# Rhodanese-like domain-containing protein: an interface self-test

The target is the rhodanese-like domain-containing protein from Methanocella sp. CWC-04.

Target sequence: MYEQKLRSINTNQLRDRLNRKDKPHLLIDVREVEAFDKGHIPGAISLFDPEIMSLAKDMDKNMDIIVYATGTPTHTKMCDDAARRFMDMKFKNVWSFEEGLEGWINAGNRVDRSERRMT

Starting binder sequence: RRFRIEDAELRGDTFRFVFVDADDPSDVRVATVPIPDNGVTAFDGTTTFLVKVDLGDGDVAVVLVTVDPDGRVIEAQNLSQAGEFTYVPR

In silico complex, binder last:
Amino acid sequence: MYEQKLRSINTNQLRDRLNRKDKPHLLIDVREVEAFDKGHIPGAISLFDPEIMSLAKDMDKNMDIIVYATGTPTHTKMCDDAARRFMDMKFKNVWSFEEGLEGWINAGNRVDRSERRMT
Amino acid sequence: RRFRIEDAELRGDTFRFVFVDADDPSDVRVATVPIPDNGVTAFDGTTTFLVKVDLGDGDVAVVLVTVDPDGRVIEAQNLSQAGEFTYVPR
Repeated sequence: MYEQKLRSINTNQLRDRLNRKDKPHLLIDVREVEAFDKGHIPGAISLFDPEIMSLAKDMDKNMDIIVYATGTPTHTKMCDDAARRFMDMKFKNVWSFEEGLEGWINAGNRVDRSERRMT
Repeated sequence: RRFRIEDAELRGDTFRFVFVDADDPSDVRVATVPIPDNGVTAFDGTTTFLVKVDLGDGDVAVVLVTVDPDGRVIEAQNLSQAGEFTYVPR
């Protein structure tokens, strides 16, 4: 059992963080890839991209890591589990956006969509 | 060591990067990397890749690269260096 405290971030704080080009961050969508393709927070990367966890080992551990899911109670556990994986990799700044995609949309913010890769 | 991306280009099926040591402008690293199999194309036609770049001498960078529909790099960010090492073409 890890003792590191999981921190949370709200929609306004996330929007401000994403607009900061001088503050490094990685926004991770922990939902299934099909859900990600249909709509995700701008700039998010899918946790289920095959290389993300491997590449994270070579990333700056001072980067802000922000994980999110749909914002429902069931997805909060998925979000917490993903956050713990990044903390285990020694990332110093890991947050959960518990309001999730639903909270982001309800606040009137834009979402992006993706198409399946050709490879 | 802190490396700034000076140039990033997609040439055919490879990325070409130029990095410069932020504290020693004479230390320039050029790397070519095959396009990784992790590209995601957004609805506006831009595609984003996560690229692991071997800079030599044990130095590594993970770069988040975005290209437009014509394959031109519009942004590249060094995720291995905290700070403001984002490349935007001139």

Every structure and binding effect described here is a computed prediction; none has been measured in a laboratory.

## Strand 5, the A82 loop and the R113 edge

True or false: the K52E and A82Q design is predicted to bind the target less tightly than the baseline, which here is the starting design itself? In the baseline, binder K52 sits on strand 5, packing against target L55 and forming a salt bridge with target D58. Binder A82, in a loop, makes a backbone H-bond to target D60.

Result: True; binding is predicted to be far weaker, and the baseline stays. The model settles on no reliable placement for this design, so its new contacts can't be read. A likely reason is that E52 would bring negative charge towards D58, but the two substitutions are not separated.

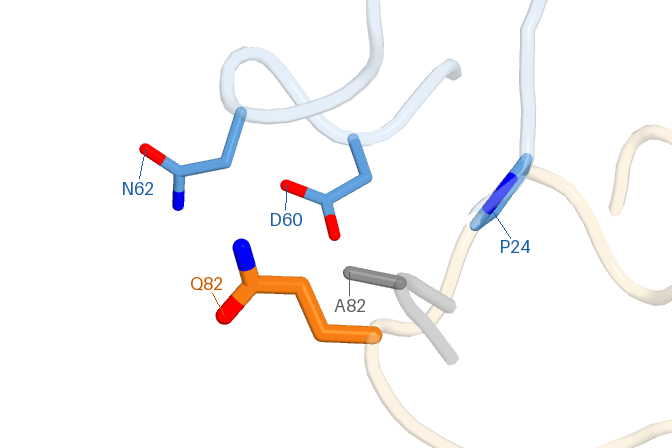
Close-up of A82Q, with the old side chain in gray, the new one in orange and target residues P24, D60 and N62 in blue. These views use one predicted model apiece and draw its polar contacts as dashes; a bond that most other predictions lack is treated as absent in the text.

Can you tell whether F43Y improves or worsens predicted binding? Binder F43 is a loop residue whose backbone pairs with the backbone of target R113.

Result: Neither; the prediction is roughly equal, and the baseline is kept. Y43 has an H-bond to R113 and packs against it. The added hydroxyl probably makes the ring more compatible with a polar, charged neighbour, but no clear gain follows.

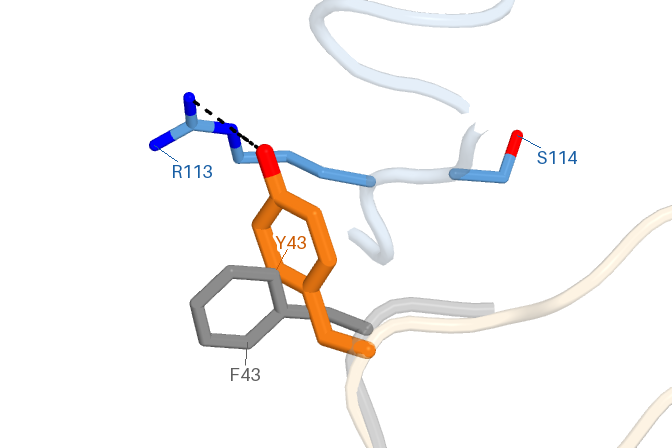
Close-up of F43Y beside target residues R113 and S114.

Does combining T41S with F43N reduce the binder's predicted affinity? T41, on strand 4, pairs backbone to backbone with target E115, while F43 does the same with target R113.

Result: No, predicted affinity holds about steady, and the baseline is unchanged. S41 now uses its side chain to H-bond the backbone of E115. N43 H-bonds to D112 and to the backbone of V111 and R113. Elsewhere, D37 and N38 lose contacts with target T119 and E51, which may offset these gains.

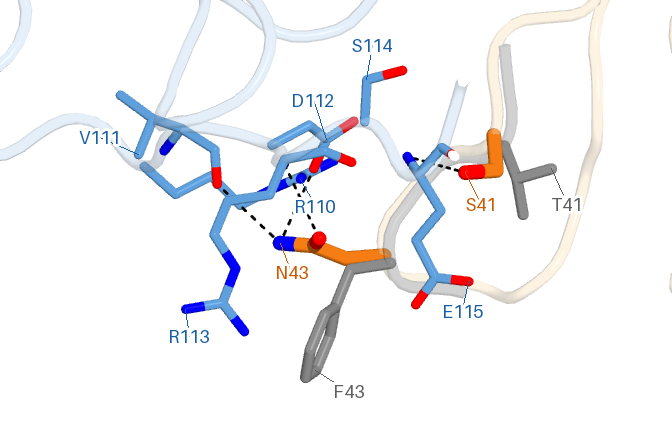
Close-up of F43N and T41S, the old binder laid onto the new pose, with target residues R110, V111, D112, R113, S114 and E115.

## The loop facing D58, M59 and D60

True or false: the Q81I and E84P design is predicted to bind less tightly than the baseline? Binder Q81 only grazes target D60, and E84 has no steady contact with the target.

Result: True, it is predicted to bind less tightly, and it is set aside. I81 still only grazes D60, and P84 comes marginally near target K21 and D22. The direct contacts hardly explain the loss, though a greasy side chain beside charged D60 may be a poor match.

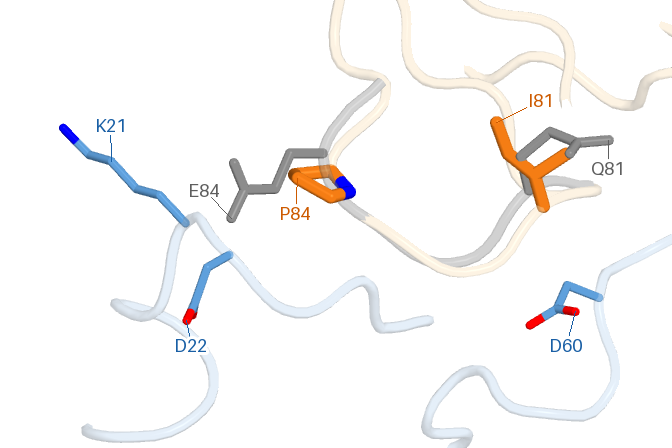
Close-up of E84P and Q81I with target residues K21, D22 and D60.

Can you tell whether G39R with S80N improves or worsens predicted binding? Binder G39 lies in a loop, just within reach of target R117. S80, in another loop, uses its side chain to H-bond the backbone of target D58.

Result: It worsens it, and the baseline remains. N80 keeps the H-bond to D58's backbone. R39 packs on R117, but places like charges close together, a plausible source of the loss. With both positions changed, the blame can't be assigned firmly.

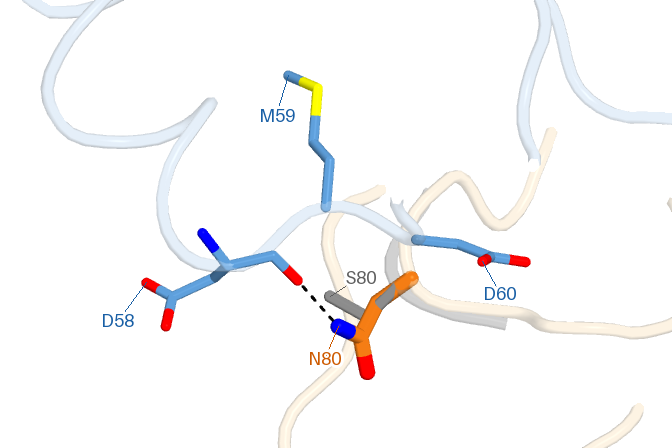
Close-up of S80N with target residues D58, M59 and D60.

Does L79H reduce predicted affinity? Binder L79 packs on target M59 and M63, and its backbone pairs with that of target D60.

Result: Yes, affinity is predicted to decrease, and L79 stays. H79 retains all of those contacts, so the contact pattern alone doesn't account for the result. Histidine is more polar than leucine, which probably suits the two methionines less well.

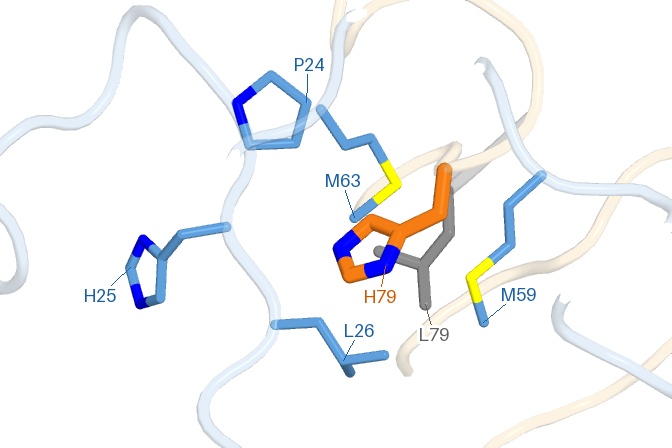
Close-up of L79H with target residues P24, H25, L26, M59 and M63.

True or false: the E75S and L79A design is predicted to bind less tightly than the baseline? E75, on strand 7, makes no steady target contact. L79 still packs on target M59 and M63 and pairs with the backbone of D60.

Result: True, and by a large margin in the prediction; the baseline carries on. There is no dependable model of the new interface. Alanine is much smaller than leucine, so lost hydrophobic contact is a reasonable suspicion, although E75S changed at the same time.

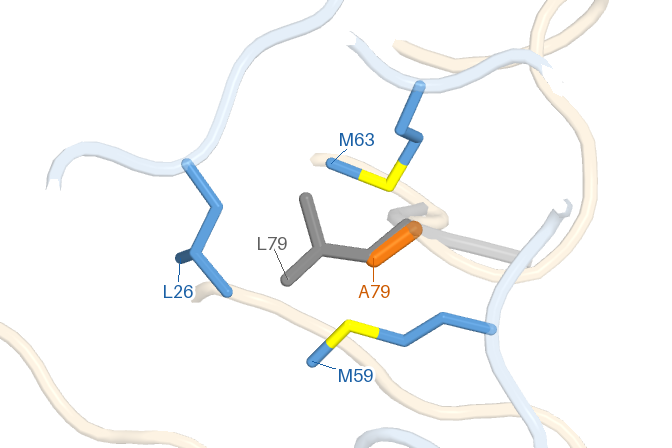
Close-up of L79A with target residues L26, M59 and M63.

Can you tell whether S80I, made alone, improves or worsens predicted binding? The residue it replaces reaches the backbone of target D58 with a side-chain H-bond.

Result: It worsens it greatly, according to the prediction, and S80 is retained. The variant's position on the target is too uncertain to read contacts from. Isoleucine has no polar side-chain group, so it cannot replace serine's H-bond, which probably contributes to the loss.

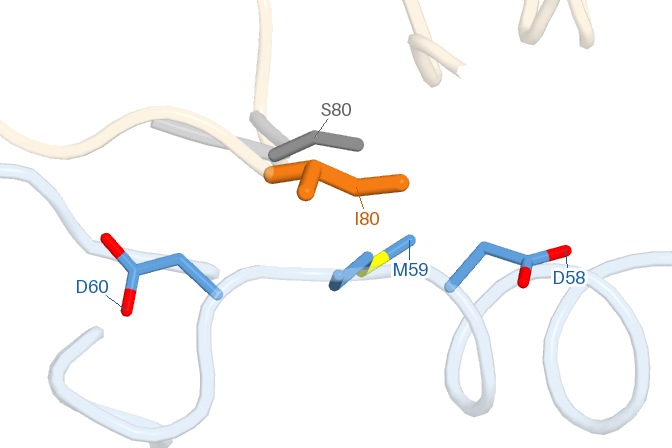
Close-up of S80I, the variant laid onto the earlier design's pose, with target residues D58, M59 and D60.

Does pairing E75D with S80Q reduce predicted affinity? As before, E75 has no steady contact, and S80 H-bonds the backbone of target D58.

Result: Yes, predicted affinity falls sharply, and neither substitution is kept. Again the modelled pose is not trustworthy. Glutamine is polar but considerably larger than serine, so size may be the difficulty here, if S80Q is indeed responsible.

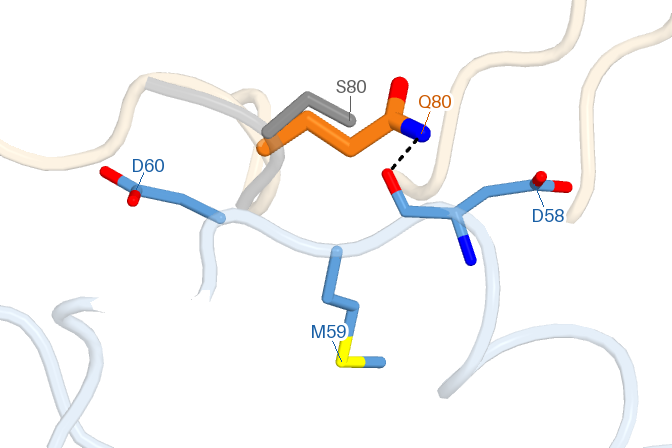
Close-up of S80Q with target residues D58, M59 and D60.

## Charged neighbours: R117, D58 and R113

True or false: the G71N design is predicted to bind less tightly than the baseline? Binder G71 is a loop residue with no steady target contact.

Result: False; it is predicted to bind more tightly, and G71N joins the baseline. N71 forms an H-bond to target R117. Glycine has no side chain to offer, so the new polar group is a likely reason. V40, T47 and L64 also gain packing against target R116, R117 and I45, respectively.

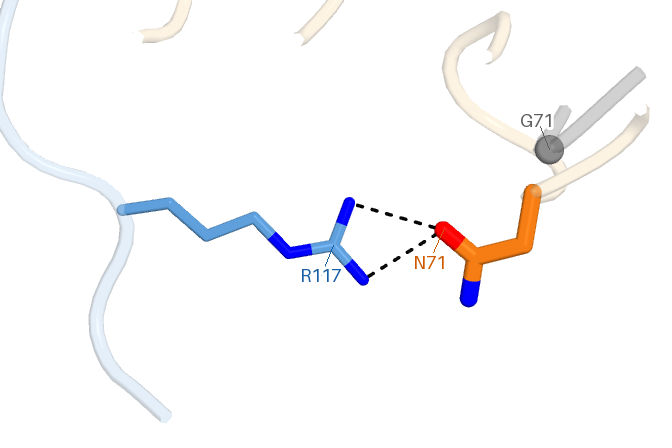
Close-up of G71N with target residue R117.

Can you tell whether K52R with L79I improves or worsens predicted binding? K52 packs on target L55 and bridges to D58; L79 packs on target M59 and M63 and pairs with D60's backbone.

Result: It worsens it by a wide margin in the prediction, so the baseline keeps K52 and L79. R52 preserves both the packing and the salt bridge. I79 still packs on the methionines but loses the backbone pairing with D60, and S80 loses its H-bond to D58. The altered loop is therefore the likelier problem, though this pair alone can't prove it.

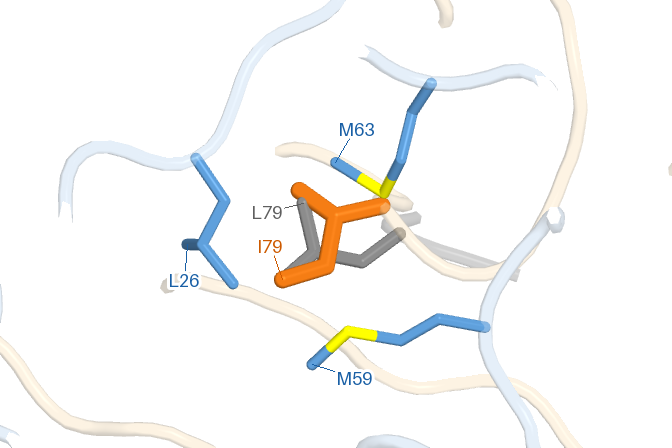
Close-up of L79I with target residues L26, M59 and M63.

Does F43D together with K52R reduce predicted affinity? F43 pairs with the backbone of target R113, and K52 holds its packing on L55 and salt bridge to D58.

Result: No, affinity is predicted to increase, and both substitutions enter the baseline. D43 keeps the backbone pairing and packs on R113, while R52 keeps K52's contacts. Placing a negative side chain by positive R113 probably helps, but the two contributions are not isolated.

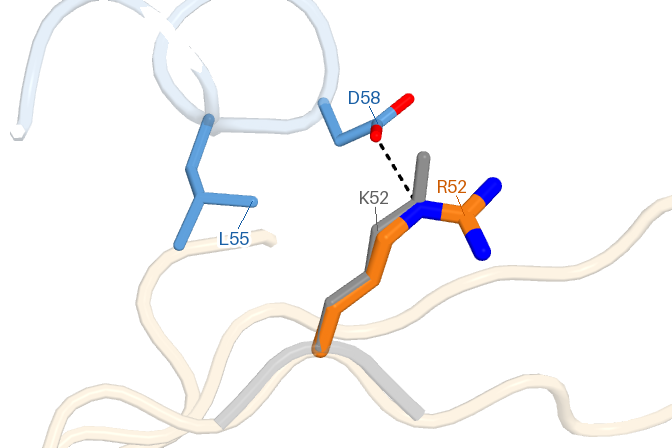
Close-up of K52R with target residues L55 and D58.

## Around R117, E115 and T119

True or false: the I35A and G39L design is predicted to bind less tightly than the baseline? Binder I35, in a loop, packs on target T119. G39 now pairs backbone to backbone with target R117.

Result: True, it is predicted to bind less tightly, and the baseline stands. L39 keeps the pairing and packs on R117, but A35 loses steady contact. Alanine's smaller side chain offers less surface, a probable cost. T47 and F49 also stop packing on R117.

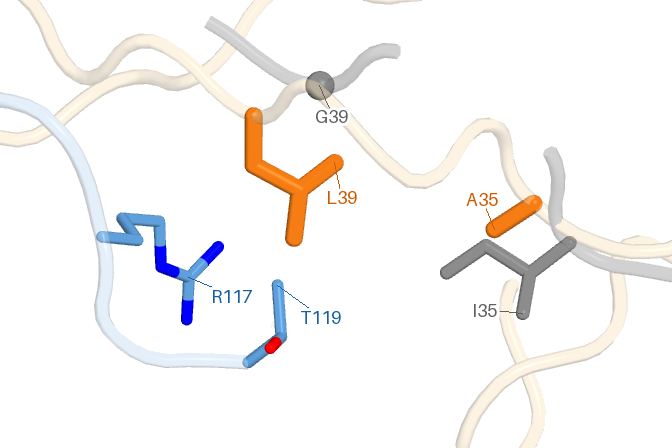
Close-up of G39L and I35A with target residues R117 and T119.

Can you tell whether T41K with F49Q improves or worsens predicted binding? T41 pairs with the backbone of target E115, and F49, on strand 5, packs on target R117.

Result: It worsens it in the prediction, and both original residues remain. K41 merely skims S114 and E115, losing the backbone pairing despite its opposite charge to E115. Q49 trades packing for an H-bond to R117, while N71 loses its own. The lost pairing may outweigh the new H-bond.

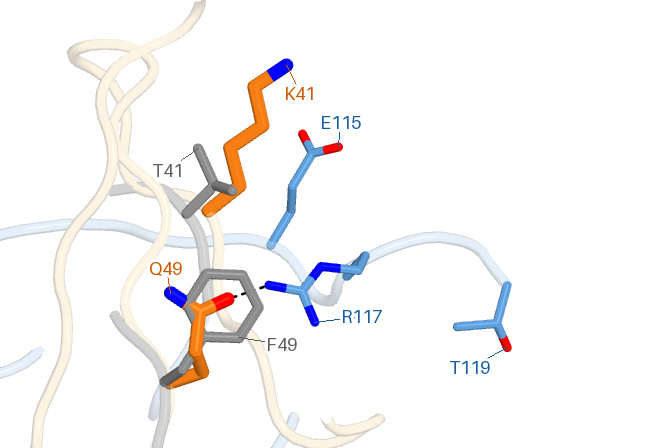
Close-up of T41K and F49Q with target residues E115, R117 and T119.

Does R52E with V67S reduce predicted affinity? R52 packs on target L55 and forms a salt bridge with D58, while V67, on strand 6, makes only marginal contact with target R117.

Result: Yes, a large decrease is predicted, and the baseline is unchanged. E52 still packs on L55, but its negative charge now sits near negative D58. That repulsion is the likely main cost, although V67S also removes a marginal contact.

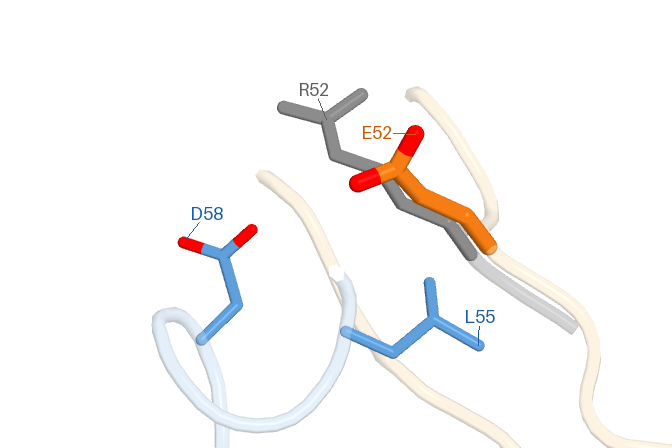
Close-up of R52E with target residues L55 and D58.

True or false: the L10A design is predicted to bind less tightly than the baseline? Binder L10, on strand 1, lies at the fringe of the interface, scarcely meeting target R117.

Result: True; predicted binding is weaker, and L10 is kept. A10 has no steady target contact, and D37 loses its H-bond to target T119. The smaller side chain may leave this edge less well filled, though so slight a contact explains little by itself.

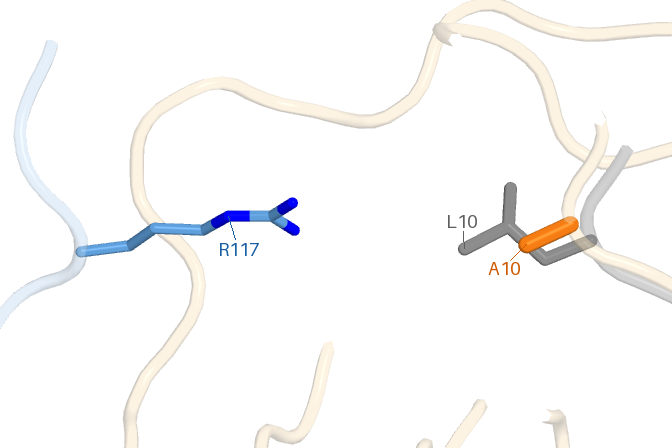
Close-up of L10A with target residue R117.

## Strand 1, strand 5 and the D60 loop

Can you tell whether A8V with Q81N improves or worsens predicted binding? A8, on strand 1, has no steady target contact, and Q81 just grazes target D60.

Result: It improves it in the prediction, and both substitutions are carried forward. Neither residue's own contacts change. F85 gains packing on target M63, while L79 and A82 each lose some packing. These contacts don't clearly explain the gain.

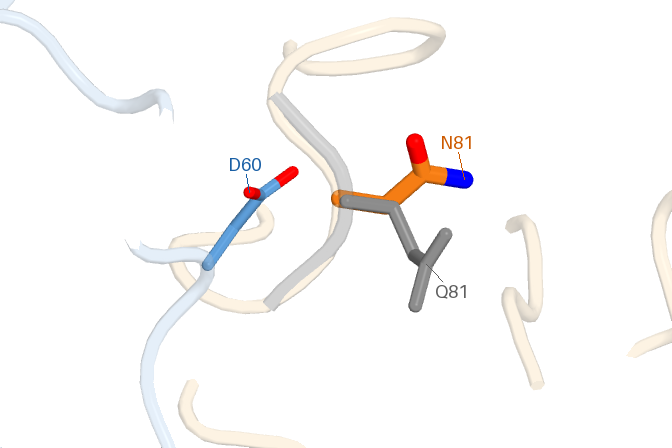
Close-up of Q81N with target residue D60.

Does F49M with S80D reduce predicted affinity? F49 packs on target R117, and S80 H-bonds the backbone of target D58.

Result: Yes, predicted affinity drops heavily, and the baseline is retained. No firm pose emerges to show the new contacts. D80 would add negative charge near D58 and D60, so repulsion is a fair inference, but F49M may contribute too.

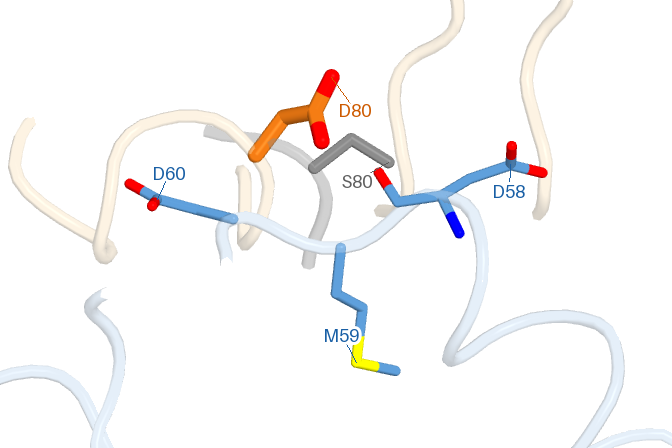
Close-up of S80D with target residues D58, M59 and D60.

## The best design overall

The best design is the baseline carrying A8V, F43D, K52R, G71N and Q81N. It is predicted to bind far more tightly than the starting design, and its modelled interface is confident, with a salt bridge between D43 and target R113.

Final binder sequence: RRFRIEDVELRGDTFRFVFVDADDPSDVRVATVPIPDNGVTADDGTTTFLVRVDLGDGDVAVVLVTVDPDNRVIEAQNLSNAGEFTYVPR

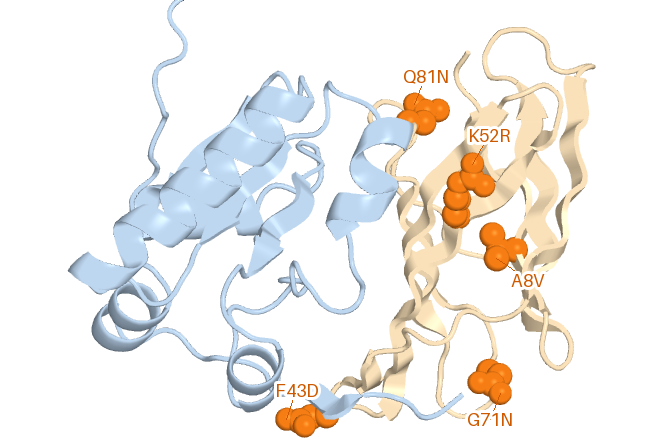
The whole final complex, with the target in pale blue, the binder in pale orange and the side chains that differ from the start as orange spheres.

## What this target wants from a binder

The predictions favor matching the target's charges. Position 52 wants a positive side chain facing D58: both designs with glutamate there fare far worse, each alongside another substitution. Near R113, position 43 tolerates tyrosine or asparagine, while aspartate appears in an improved design. Near R117, asparagine at 71 is favored on its own evidence, and arginine at 39 is best avoided.

In the loop facing D58 to D60, small, polar S80 is the safest choice; asparagine, isoleucine, glutamine and aspartate all accompany losses, though only isoleucine is tested alone. Position 79 favors leucine against M59 and M63. Histidine alone is worse, and alanine and isoleucine appear in far weaker designs.

Along the other edge, the predictions favor keeping T41's pairing with E115, F49's packing on R117 and I35's packing on T119, although those losses all come from paired substitutions. L10 is worth keeping too. The benefit of A8V with Q81N remains unexplained, so it is a weaker guide than the charge pattern.